The target is a DUF1579 domain-containing protein.

Target sequence: MSDHTDAQLQALDRLVGTWRVTGGSEGTVTYRWLEGGHFLVQDVDLTQEGMRIKGMEVIGRERPFGADAPGADLRSWYYDSQGSTFAYVYELEGDTLTIWSGEKGSPAYYKGTFDAAGTSVTGAWVYPGGGGYDSAMTRVS

Starting nanobody, numbered sequentially along its chain: QLQLVESGGGLVQAGGSMRLSCAASRNLLNYEKGWHRQAPGKQRELVAKIFFKKIEYADSVKGRFTISRDNTKNTVYLQMNSLKVEDTAVYYCAAKDVMADKTYWGQGTQVTVSS

Predicted structure:
Amino acid sequence: MSDHTDAQLQALDRLVGTWRVTGGSEGTVTYRWLEGGHFLVQDVDLTQEGMRIKGMEVIGRERPFGADAPGADLRSWYYDSQGSTFAYVYELEGDTLTIWSGEKGSPAYYKGTFDAAGTSVTGAWVYPGGGGYDSAMTRVS
Amino acid sequence: QLQLVESGGGLVQAGGSMRLSCAASRNLLNYEKGWHRQAPGKQRELVAKIFFKKIEYADSVKGRFTISRDNTKNTVYLQMNSLKVEDTAVYYCAAKDVMADKTYWGQGTQVTVSS
Repeated sequence: MSDHTDAQLQALDRLVGTWRVTGGSEGTVTYRWLEGGHFLVQDVDLTQEGMRIKGMEVIGRERPFGADAPGADLRSWYYDSQGSTFAYVYELEGDTLTIWSGEKGSPAYYKGTFDAAGTSVTGAWVYPGGGGYDSAMTRVS
Repeated sequence: QLQLVESGGGLVQAGGSMRLSCAASRNLLNYEKGWHRQAPGKQRELVAKIFFKKIEYADSVKGRFTISRDNTKNTVYLQMNSLKVEDTAVYYCAAKDVMADKTYWGQGTQVTVSS
């Protein structure tokens, strides 16, 4: 059980489970809590533009060695089979999930909305050069 | 640092077909891939672009040209069918790094359509 005073982190519990991803990428993502409840772990198995991507992301508050308290952001690091090393910041406000590339306010971000039942998230990635792609996920379990 | 090299251009008779290829020095997974062309005395114009499932074509080539890619081979293709004299141009491969908002260009390959 995570610390109940960290409502923002606990709100990510809405992601726990397995989801089928559609849109620009297709496949499956799975979220689970790491023991202790301080980090959400995402496993990624997607096909993106004909290339299969397997990855892992760890989401939570950073607490470096010697720090008195966790950091303020819900930060993540993502690693995959293509050698990607990406950093993100997560925000969940109401039903809206925002994932900023690098830092809050980044011109590169995902924004998606949970449906009322919490069984789908529909949104898109947005990039500074314009364009982007739609991305949705539907709960399998 | 990303380098793009076009191939497959040349002389073709009107009504014919030609396939252009663009080899990239690294994978283009997070790049918007495209083909542009520049005819003598004209400005460079978009021919086709592809990013994920979004594909766009210039009106003048719709139904005749097909853009595709193979990210495992770092390659972008343009299949050109039912060629017209008006398709004569230098064709350029383009890759836009969507994160950096920066476009990289190839050197171009000449396509000449004779009547």

Every structure and binding outcome described here comes from computation rather than experiment.

## Step 1: F51S

For binding to the target, F51S is predicted to be detrimental. In the starting binder, F51 of CDR2 lies against target residues Y127 and G132. With serine there, the binder cannot be placed reliably, which suggests that a small polar group is a poor substitute for the ring's broad surface. The starting design remains the reference, the best design so far.

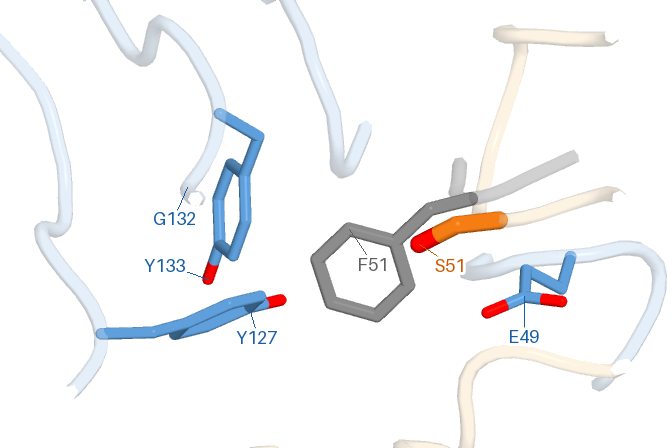
F51S near target E49, Y127, G132 and Y133, with the old side chain gray, the new one orange and target residues blue. Each close-up shows one of several predicted models, with close polar atoms joined by dashes; the text counts only contacts that most of the models share.

## Step 2: K33Q

Incorporating K33Q is expected to reduce affinity. The binder's K33, in CDR1, forms a salt bridge with target E49, whereas the variant has no dependable binding geometry. Glutamine can donate hydrogen bonds but is uncharged, so loss of the ion pair is a likely cause. Lysine stays.

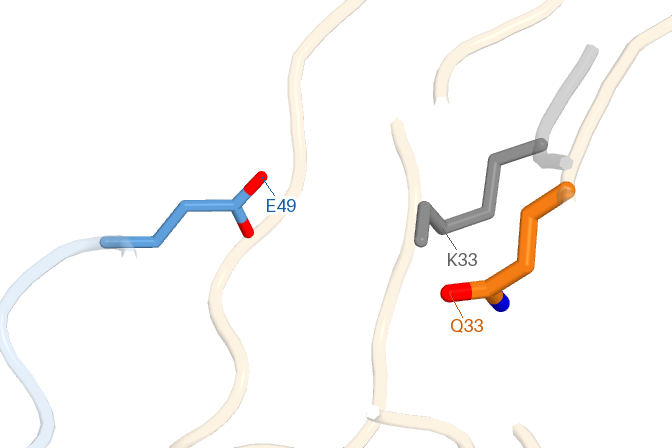
K33Q beside target E49.

## Step 3: M99R

In the M99R variant, the modelled interaction with the target is about as strong as before. Methionine at this CDR3 position rests on target A108 and Y127. Arginine instead meets target F86 and Y88, hydrogen bonding to the latter. The new contacts seem to repay the loss of the old ones and little more, and the reference keeps methionine.

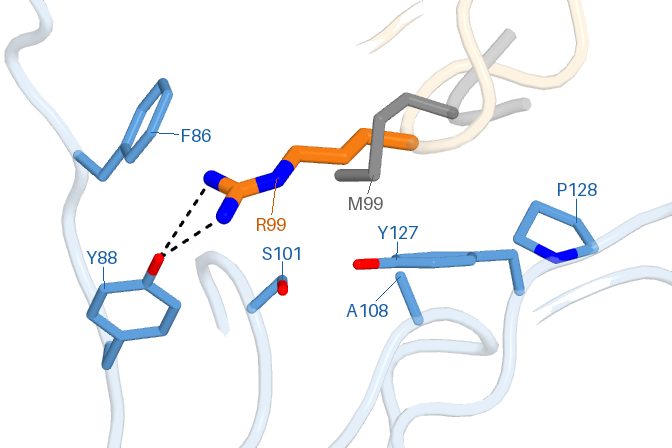
M99R among target F86, Y88, A108 and Y127.

## Step 4: K96R and A100R

With K96R and A100R together in CDR3, the predicted affinity of the binder rises. Its K96 only grazes target G129, but R96 hydrogen bonds to the backbone of target P128 and G130. A guanidinium group, with its several donors, suits the accessible carbonyls of a glycine-rich loop.

Binder position 100 makes no lasting contact as either alanine or arginine. The contacts thus point toward position 96, although neither change is tested alone. Both enter the reference.

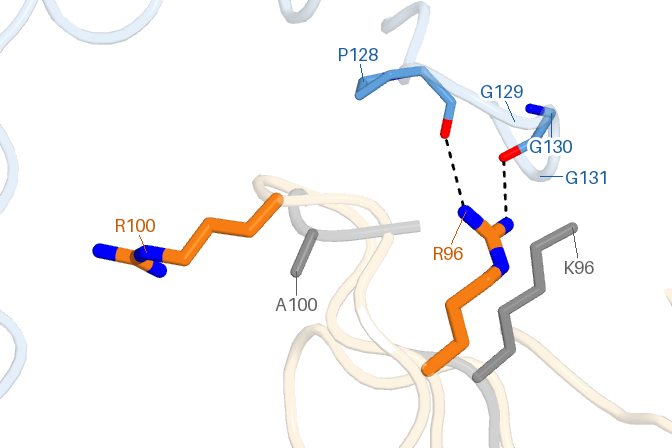
K96R and A100R with the target loop from P128 to G131.

## Step 5: D101T

D101T is computed to be detrimental to binding. D101, in the binder's CDR3, leans on target P128, and the threonine variant yields no convincing complex. Aspartate's charge or shape may help to organize CDR3, but its contact with proline does not by itself explain the loss. Aspartate is retained.

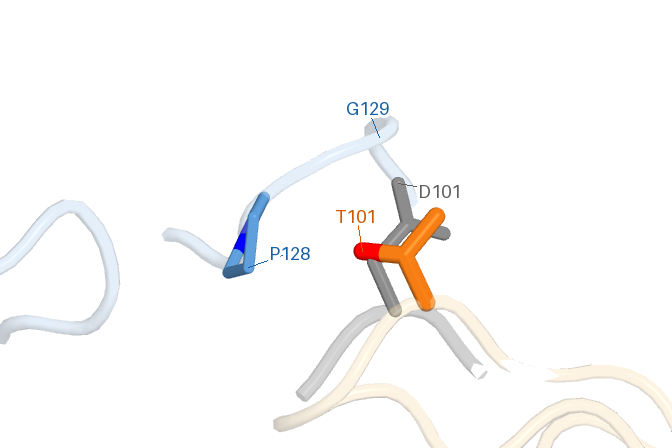
D101T near target P128 and G129.

## Step 6: K33R

Incorporating K33R is predicted to reduce affinity sharply. The reference pairs its K33 with target E49, and although arginine preserves the charge, the binder's placement becomes uncertain. Since glutamine also fares poorly, the site appears to need both a positive charge and lysine's slimmer tip. The change is dropped.

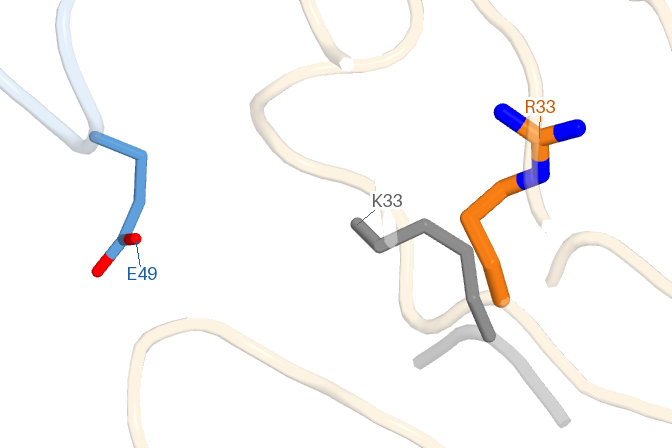
K33R beside target E49.

## Step 7: F51K

In the F51K variant, the modelled interaction is weakened. The binder's F51 now sits against target Y127 and G131, while lysine gives no well-defined arrangement. A long charged side chain and a small polar one both fall short, implying a preference for a flat nonpolar surface. Phenylalanine stays.

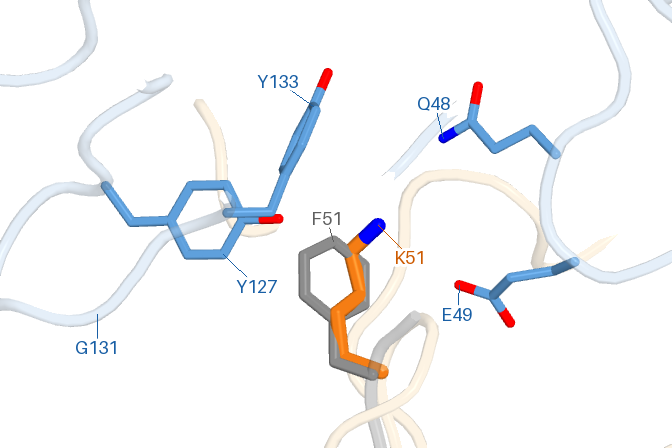
F51K near target Y127, G131 and Y133.

## Step 8: L29S

With L29S, the expected affinity falls steeply. L29, in the binder's CDR1, nestles against target M51 and I53, and without it no trustworthy binding mode emerges. Serine is probably too short and polar to cover these hydrophobic strand residues. The reference is unchanged.

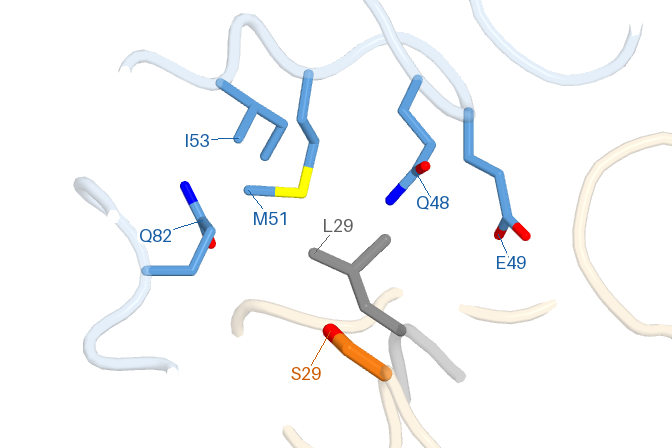
L29S near target Q48, M51, I53 and Q82.

## Step 9: F52I

For binding to the target, F52I is predicted to be beneficial. Like phenylalanine, isoleucine at this CDR2 position touches target G24, Q48, E49 and Y133 and makes a backbone hydrogen bond to E49. New hydrogen bonds appear elsewhere, from binder N27 to target Q82 and from binder R96 to the backbone of target G129. The smaller side chain may let the whole binder settle more favorably. F52I is carried forward.

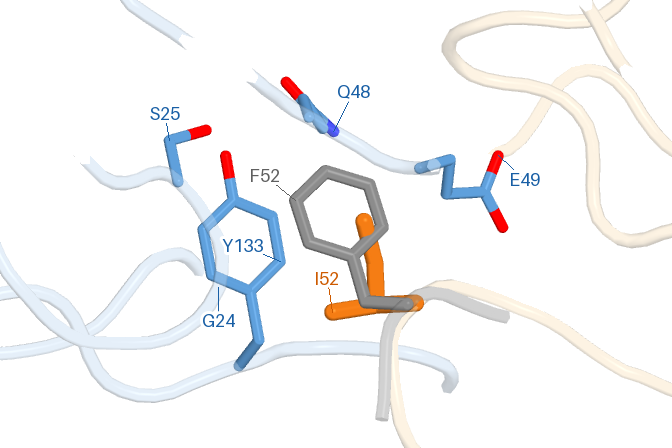
F52I among target G24, Q48, E49 and Y133.

## Step 10: L28R

Incorporating L28R is expected to reduce affinity greatly. L28 in the binder's CDR1 merely brushes target E49, yet the arginine variant cannot be positioned with any assurance. So faint a contact does not account for the result; leucine may instead support the shape of its own loop. It remains in the reference.

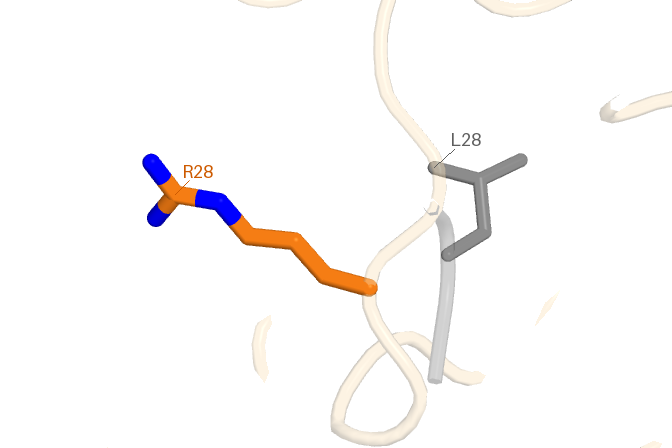
L28R, with no target residue close enough to be drawn.

## Step 11: R96L and D101W

In the variant carrying R96L and D101W, the computed interaction is weakened. The binder's R96 hydrogen bonds to the backbone of target P128, G129 and G130, whereas leucine, lacking side-chain donors, makes no persistent contact. Tryptophan at binder position 101 keeps the contact with target P128 and extends it to G129. The lost hydrogen bonds plausibly outweigh the added packing, but the two effects cannot be separated. Neither change is kept.

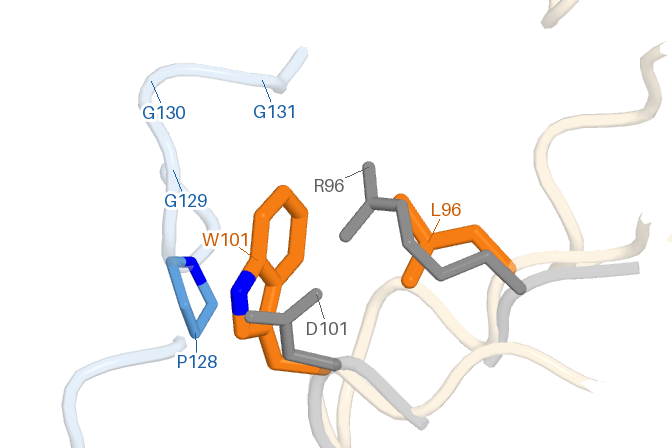
R96L and D101W with the target loop from P128 to G131.

## Step 12: V98P

With V98P, the predicted affinity falls. Valine and proline at this CDR3 position both lie against target Y127, but the variant loses the hydrogen bond from binder R96 to the backbone of target G129. Proline restricts the main chain and may thereby shift the nearby arginine. Valine is retained.

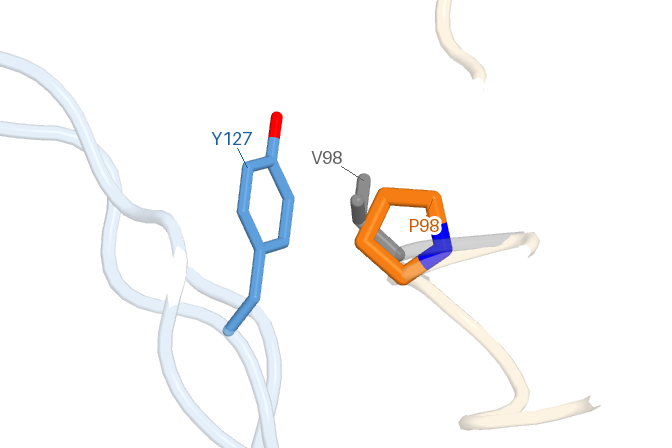
V98P beside target Y127.

## Step 13: I52V

I52V is computed to be roughly neutral for binding. The binder's valine preserves the packing with target G24 and Y133 and the backbone hydrogen bond to E49, while giving up the packing with Q48 and E49. Those last contacts seem dispensable when the residue is compact and branched. The reference keeps isoleucine.

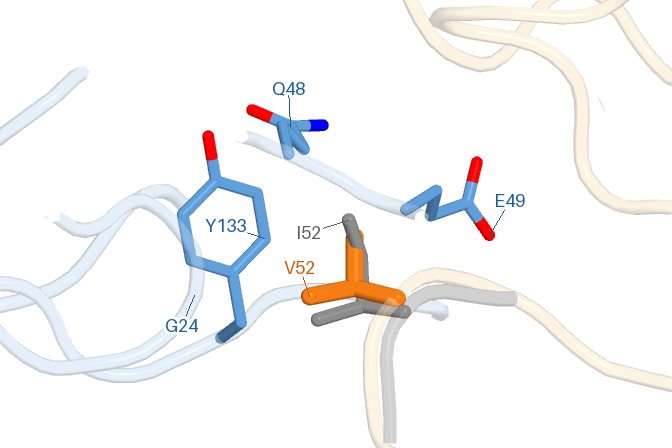
I52V among target G24, Q48, E49 and Y133.

## Step 14: M99V

Incorporating M99V is predicted to boost affinity. In the current reference, M99 packs only against target Y127. Valine engages target A108 as well, and binder F51 gains a contact with target Y133. A short, less flexible side chain may fit this patch more neatly than methionine or arginine. M99V joins the reference.

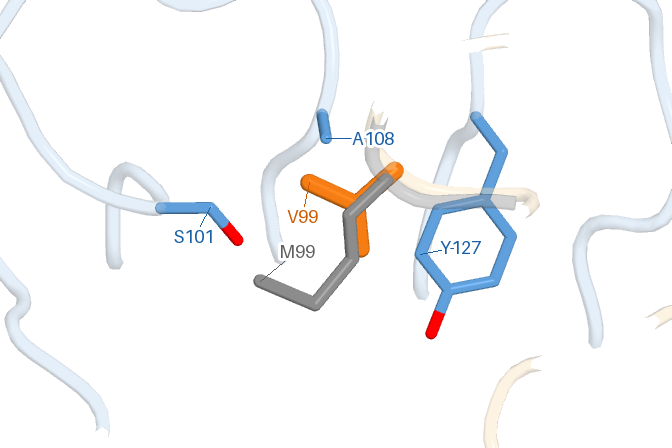
M99V near target S101, A108 and Y127.

## Step 15: L29F

In the L29F variant, the modelled interaction is weakened. The binder's L29 contacts target M51, I53 and Q82; phenylalanine holds on to I53 but trades the others for Q48. Taken with the serine result, this suggests that the patch selects for shape as well as hydrophobicity. Leucine stays.

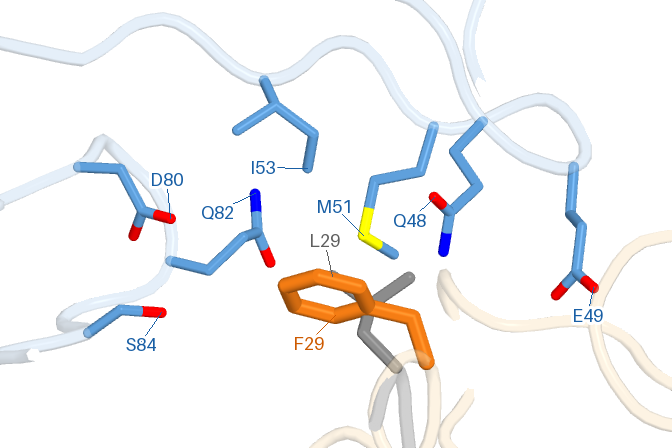
L29F among target Q48, M51, I53 and Q82.

## The resulting design

The best design carries F52I, K96R, M99V and A100R. Its predicted binding is far better than that of the starting nanobody, with moderate confidence in the modelled interface.

Final sequence: QLQLVESGGGLVQAGGSMRLSCAASRNLLNYEKGWHRQAPGKQRELVAKIFIKKIEYADSVKGRFTISRDNTKNTVYLQMNSLKVEDTAVYYCAARDVVRDKTYWGQGTQVTVSS

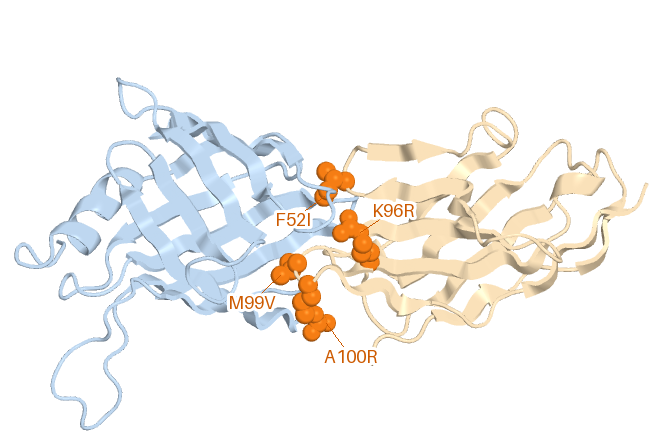
The final complex, with the target pale blue, the binder pale orange and the side chains that differ from the start as orange spheres.

## What the target favors

The predictions favor closely fitted nonpolar side chains on the binder: leucine at 29 against target M51 and I53, isoleucine or valine at 52 against target G24 and Y133, and phenylalanine at 51 with valines at 98 and 99 around target Y127.

Among the binder's polar residues, they favor lysine at 33 for target E49 and aspartate at 101 beside target P128. Arginine at 96 appears to suit the backbone of the target's P128 to G130 loop, though it is tested only alongside other changes. Binder R69 and N71 also engage target E49, binder K53 pairs with target E26, and binder K54 bonds to the backbone of target G132, but these positions are never varied.

The predictions discourage serine at binder positions 29 and 51, a bulky ring at 29, lysine at 51 and proline at 98. They also counsel care with changes that look harmless: arginine is very costly both at 33, where it conserves the charge, and at 28, where the original leucine hardly meets the target.